The target is a nucleotidyltransferase domain-containing protein from Bacillota.

Target sequence: MISDSEMEKYIEGWRRRADQARRRMEEQAREAFAAAKRLAGMLAAEPGVRRVWLYGSLAGYFKGYRRFEEDSDIDLAVEGLPPKDYFPVLARLNRELERNVDLIDLDACPAALKEAVQERGILLYERPELAADPCQRTAGPG

Starting nanobody, numbered sequentially along the chain: QVQLVESGGGLVQAGGSLRLSCAASGSIFSYSARGWYRQAPGKQRELVAAISGNGITEYADSVKGRFTLSRDNAKNTVYLQMNSLKPEDTAVYYCNVLNYRGYWGQGTQVTVSS

Nothing here is measured: structures and outcomes alike come from computational prediction.

## Trial 1: S32L+I56T

What is modeled here is S32L+I56T, and it appears to impair binding relative to the starting nanobody, our template. In CDR1, serine only grazes target D102, while leucine reaches target I104. In CDR2, threonine keeps isoleucine's contact with target F87 but loses P83. Binder R101 also gives up hydrogen bonds to target N94 and N100, so the cost may extend beyond either replacement.

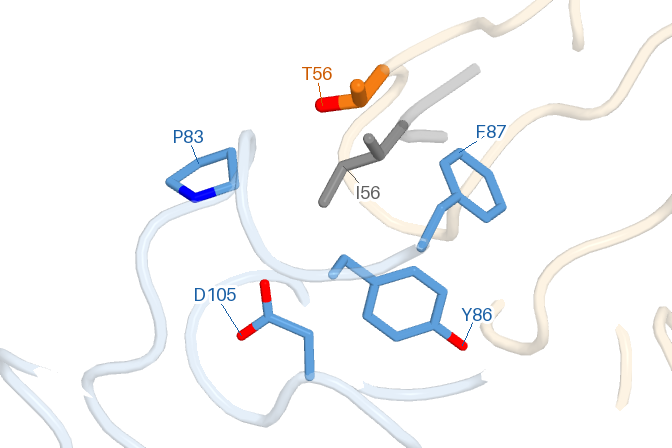
I56T beside target P83, Y86, F87 and D105, with the old side chain gray, the new one orange and target residues blue. These views use one predicted model apiece and draw its polar contacts as dashes; only those that persist from model to model count as bonds in the text.

## Trial 2: Y31W+T57W

With Y31W+T57W in place, the binder is predicted to underperform the template. The CDR1 tryptophan keeps tyrosine's contacts with target P110 and L113 and adds C109, while CDR2 position 57 only skims target F87 with either side chain. The contacts do not explain the decline.

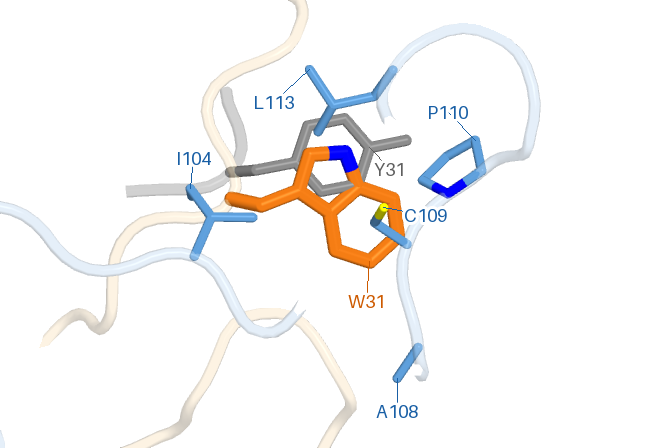
Y31W beside target C109, P110 and L113.

## Trial 3: S32F

Here S32F is examined, and predicted binding is greatly diminished. The binder can no longer be placed reliably. Serine lies at the edge of contact with target D102, and a bulky, nonpolar ring probably fits poorly beside that carboxylate.

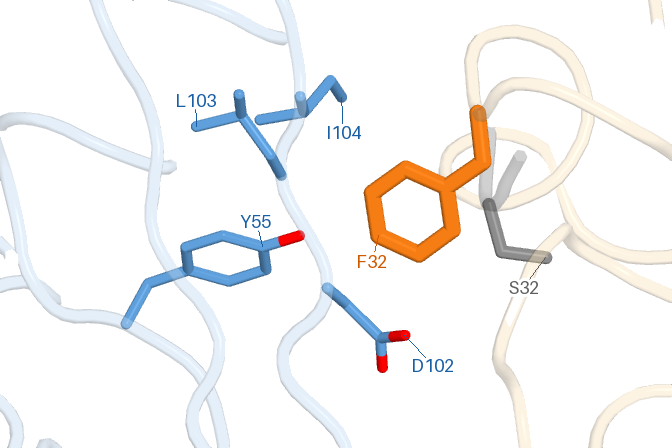
S32F beside target Y55, D102, L103 and I104.

## Trial 4: N54G

As a result of N54G, predicted affinity is gained, and this variant becomes the template. Asparagine in CDR2 rests against target A108, whereas glycine hardly reaches it, so added packing is not the explanation. Glycine may allow a more comfortable turn, or spare a polar amide from lying against a methyl group.

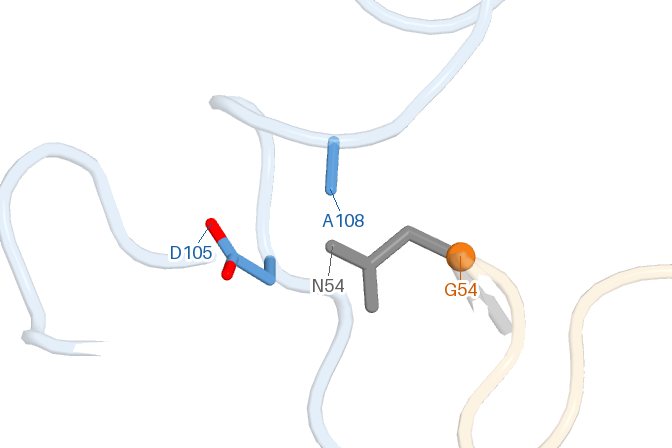
N54G beside target D105 and A108.

## Trial 5: I51T+E58K

With I51T+E58K introduced, computed affinity rises, and both CDR2 replacements join N54G in the template. Position 51 still only brushes target F87, and lysine lies against that ring as glutamate did. Elsewhere, binder A33 gains a backbone hydrogen bond to target D102, and binder I56 reaches target D105. Lysine's long, positively charged side chain may suit an aromatic neighbor better, but neither replacement can be credited alone.

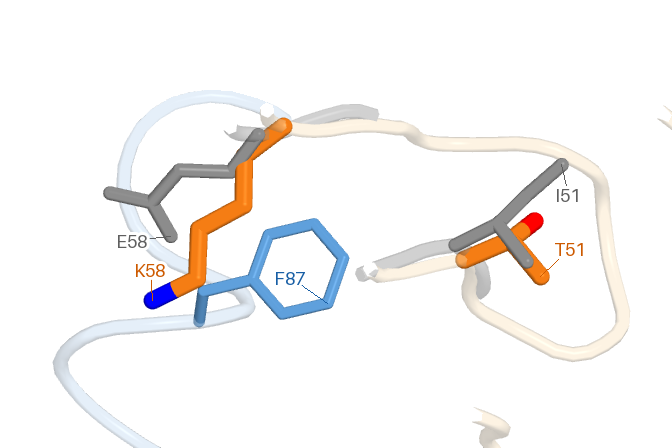
I51T+E58K beside target F87.

## Trial 6: Y31R+G54I

The Y31R+G54I variant shows sharply reduced predicted binding, with no trustworthy placement on the target. Arginine brings a charge where tyrosine covered the nonpolar target P110 and L113. Isoleucine adds branched bulk where glycine just cleared target A108 and C109. Either could be responsible.

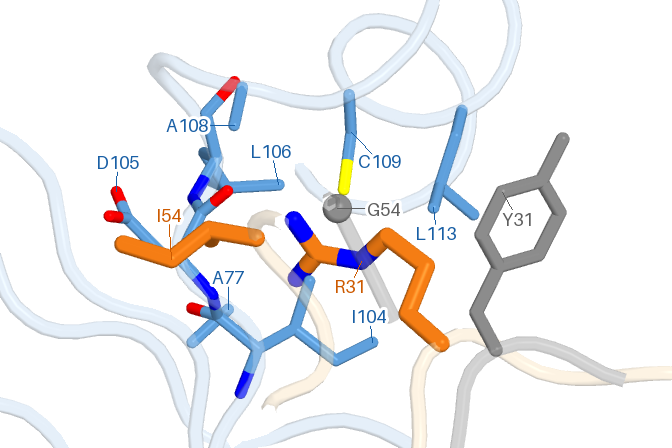
Y31R+G54I laid onto the template's pose, near target I104, D105, A108, C109 and L113.

## Trial 7: A33F

Modeling A33F suggests that it severely impairs binding. This CDR1 alanine hydrogen-bonds through its backbone to target D102, so the main chain comes close to the target. A phenyl ring may prevent that approach, although the resulting complex is too uncertain to show it.

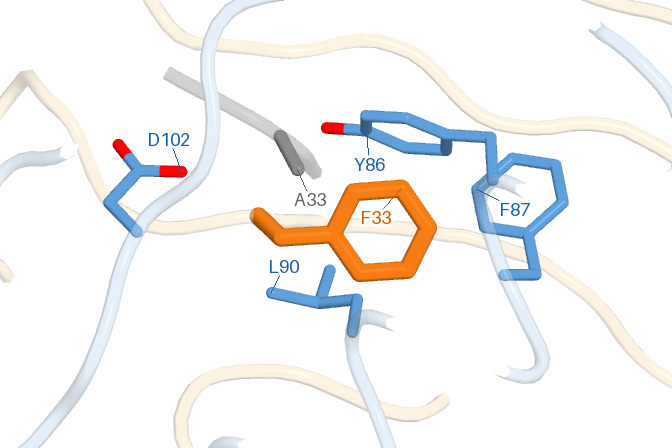
A33F beside target Y86, F87, L90 and D102.

## Trial 8: T57V+L98G

With T57V+L98G in place, the binder is expected to fall short of the template. Valine, like threonine, scarcely meets target F87, while glycine in CDR3 removes leucine's packing against that ring. Binder Y100 and R101 both lose contact with target N100, though binder S32 gains a hydrogen bond to target D102. Lost hydrophobic cover and a looser CDR3 are plausible causes, but T57V may contribute.

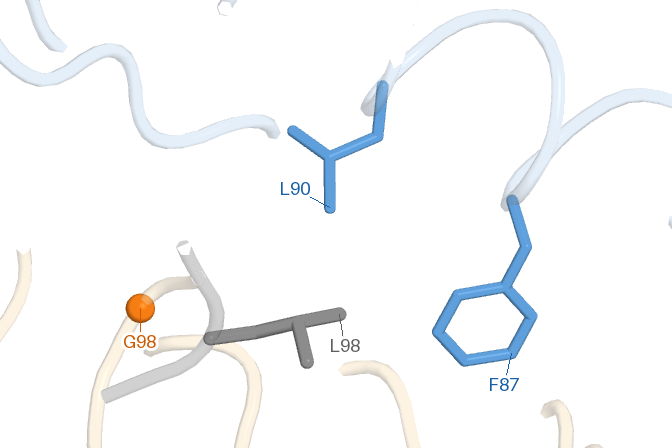
L98G beside target F87 and L90.

## Trial 9: S32F+S52Q

Here S32F+S52Q is examined, and modeled binding is much weaker, with no dependable pose. In CDR2, the small serine at 52 sits against target Y86, where glutamine may be too long. Since S32F alone was already very damaging on the earlier template, glutamine's share is unclear.

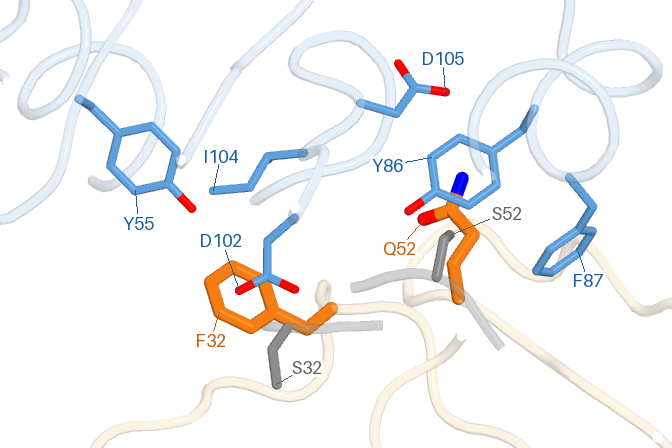
S32F+S52Q beside target Y55, Y86, F87 and D102.

## Trial 10: F29N+S52P

As a result of F29N+S52P, a great deal of predicted affinity is lost, and the binder's position becomes uncertain. The CDR1 phenylalanine nestles among target Y55, I104 and L113, a hydrophobic patch that a small amide should cover poorly. Proline may also distort CDR2 where serine met target Y86.

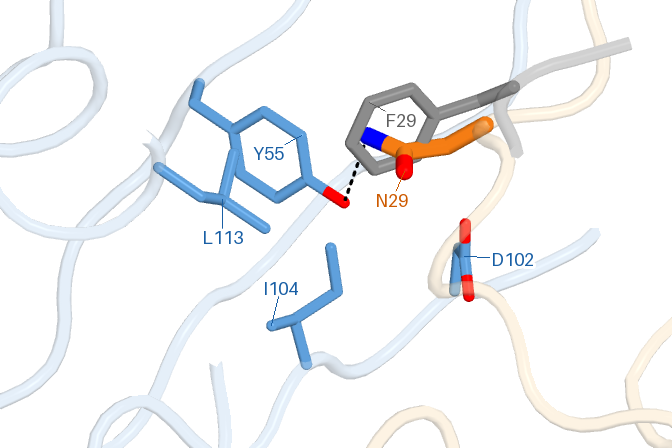
F29N beside target Y55, D102, I104 and L113.

## Trial 11: A33Y

With A33Y introduced, computed affinity falls steeply, and no convincing complex emerges. Tyrosine fares like phenylalanine despite its hydroxyl. That points to size as the problem next to the backbone hydrogen bond with target D102.

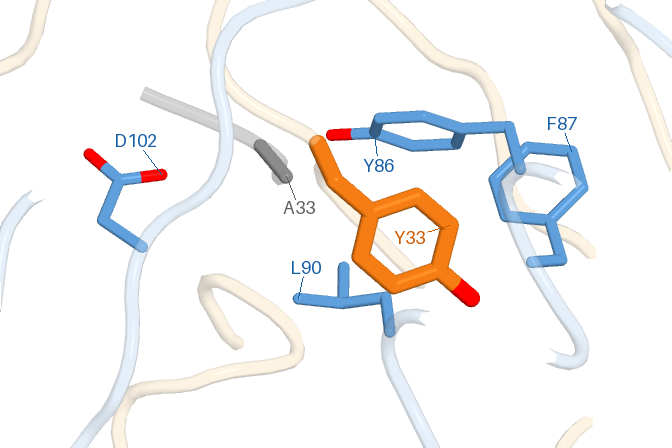
A33Y beside target Y86, F87, L90 and D102.

## Trial 12: F29T

The F29T variant shows reduced binding in the prediction. Threonine only grazes target Y55 and D102, abandoning I104 and L113. A new hydrogen bond from binder S32 to target D102 apparently cannot make up for the hydrophobic surface that the ring buried.

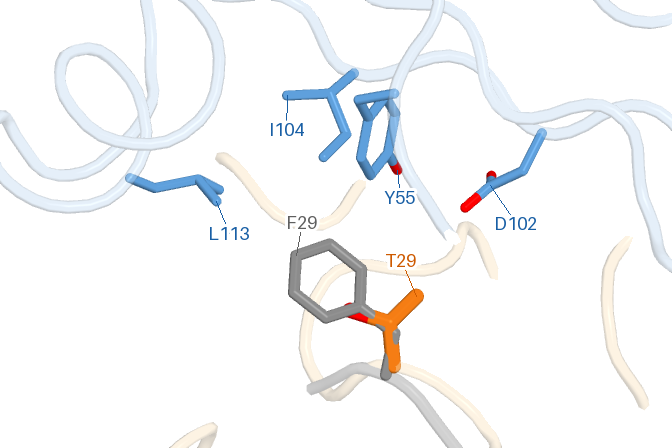
F29T beside target Y55, D102, I104 and L113.

## Trial 13: Y31R+R101S

What is modeled in this case is Y31R+R101S, and it appears to weaken binding drastically, leaving the pose unresolved. Y31R again removes the ring from target P110 and L113. In CDR3, R101 hydrogen-bonds to the backbone of target N94, L97, E98 and R99, at the end of a helix, and serine is probably too short to substitute. The two effects cannot be separated.

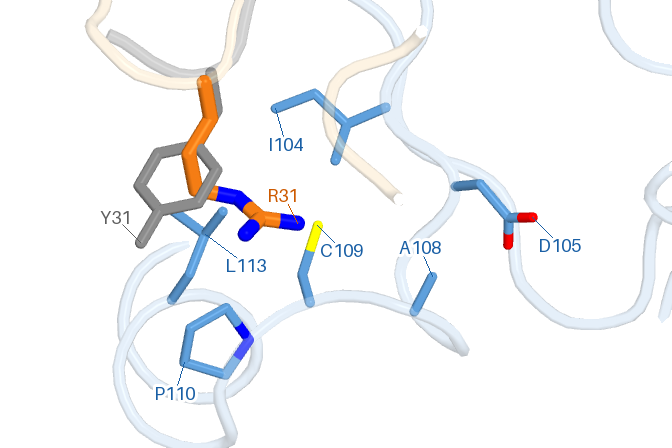
Y31R laid onto the template's pose, near target C109, P110 and L113.

## Trial 14: F29I+S32T

With F29I+S32T in place, the binder is predicted to do worse than the template. Threonine meets target D102 more fully than serine did, but isoleucine keeps none of phenylalanine's contacts with target Y55, I104 and L113. Hydrophobicity alone may be insufficient without the ring's reach, though S32T could share the blame.

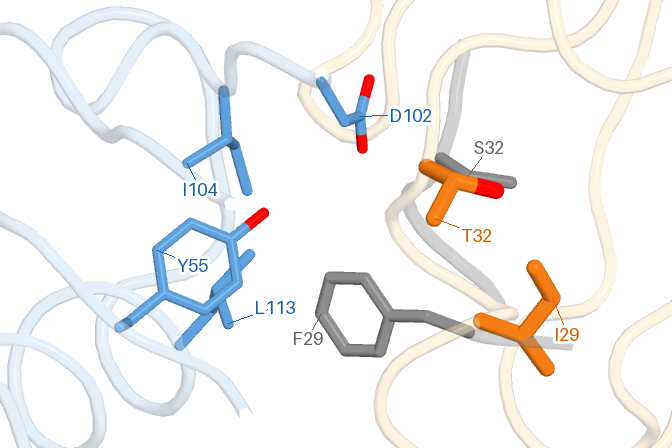
F29I+S32T beside target Y55, D102, I104 and L113.

## Trial 15: S32N+S52R

Here S32N+S52R is examined, and predicted binding drops markedly, with no reliable arrangement of the two proteins. Both serines, near target D102 and Y86 respectively, give way to larger polar side chains. Crowding at one or both sites is a reasonable guess.

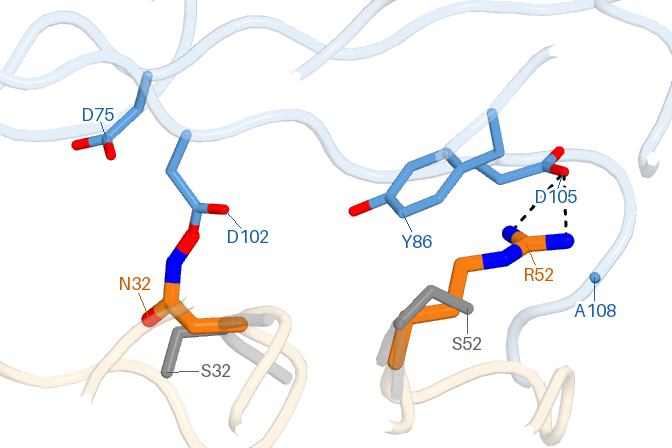
S32N+S52R beside target Y86, D102 and D105.

## The best design and what the target favors

The best design carries I51T+N54G+E58K. It is predicted to bind far better than the starting nanobody, with moderate confidence in the interface.

Final sequence: QVQLVESGGGLVQAGGSLRLSCAASGSIFSYSARGWYRQAPGKQRELVAATSGGGITKYADSVKGRFTLSRDNAKNTVYLQMNSLKPEDTAVYYCNVLNYRGYWGQGTQVTVSS

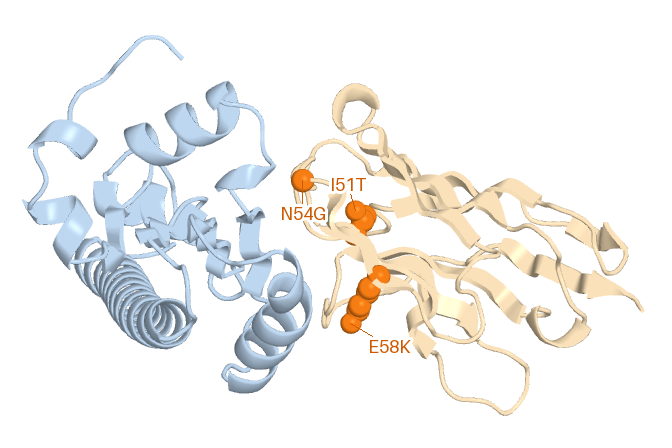
The whole final complex, with the target pale blue, the binder pale orange and the replacements I51T+N54G+E58K as orange spheres.

The predictions favor covering two hydrophobic patches on the target. One, formed by Y55, I104, P110 and L113, takes the aromatic rings of binder F29 and Y31, with the clearest evidence for F29. The other centers on target F87, which is surrounded by binder A50, I56, K58 and L98 and seems to want aliphatic packing. Binder R101 adds a long hydrogen-bond donor for the target backbone from N94 to R99, although it is never replaced alone.

Small residues are favored at binder positions 32 and 33 near target D102, and probably at 52 against target Y86. In CDR2, the predictions also prefer glycine at 54, and T51 with K58 as a pair. They argue against aromatic bulk at 32 or 33 and against giving up the ring at 29. More tentatively, from paired replacements, they discourage arginine at 31 and shorter side chains at 56, 98 and 101.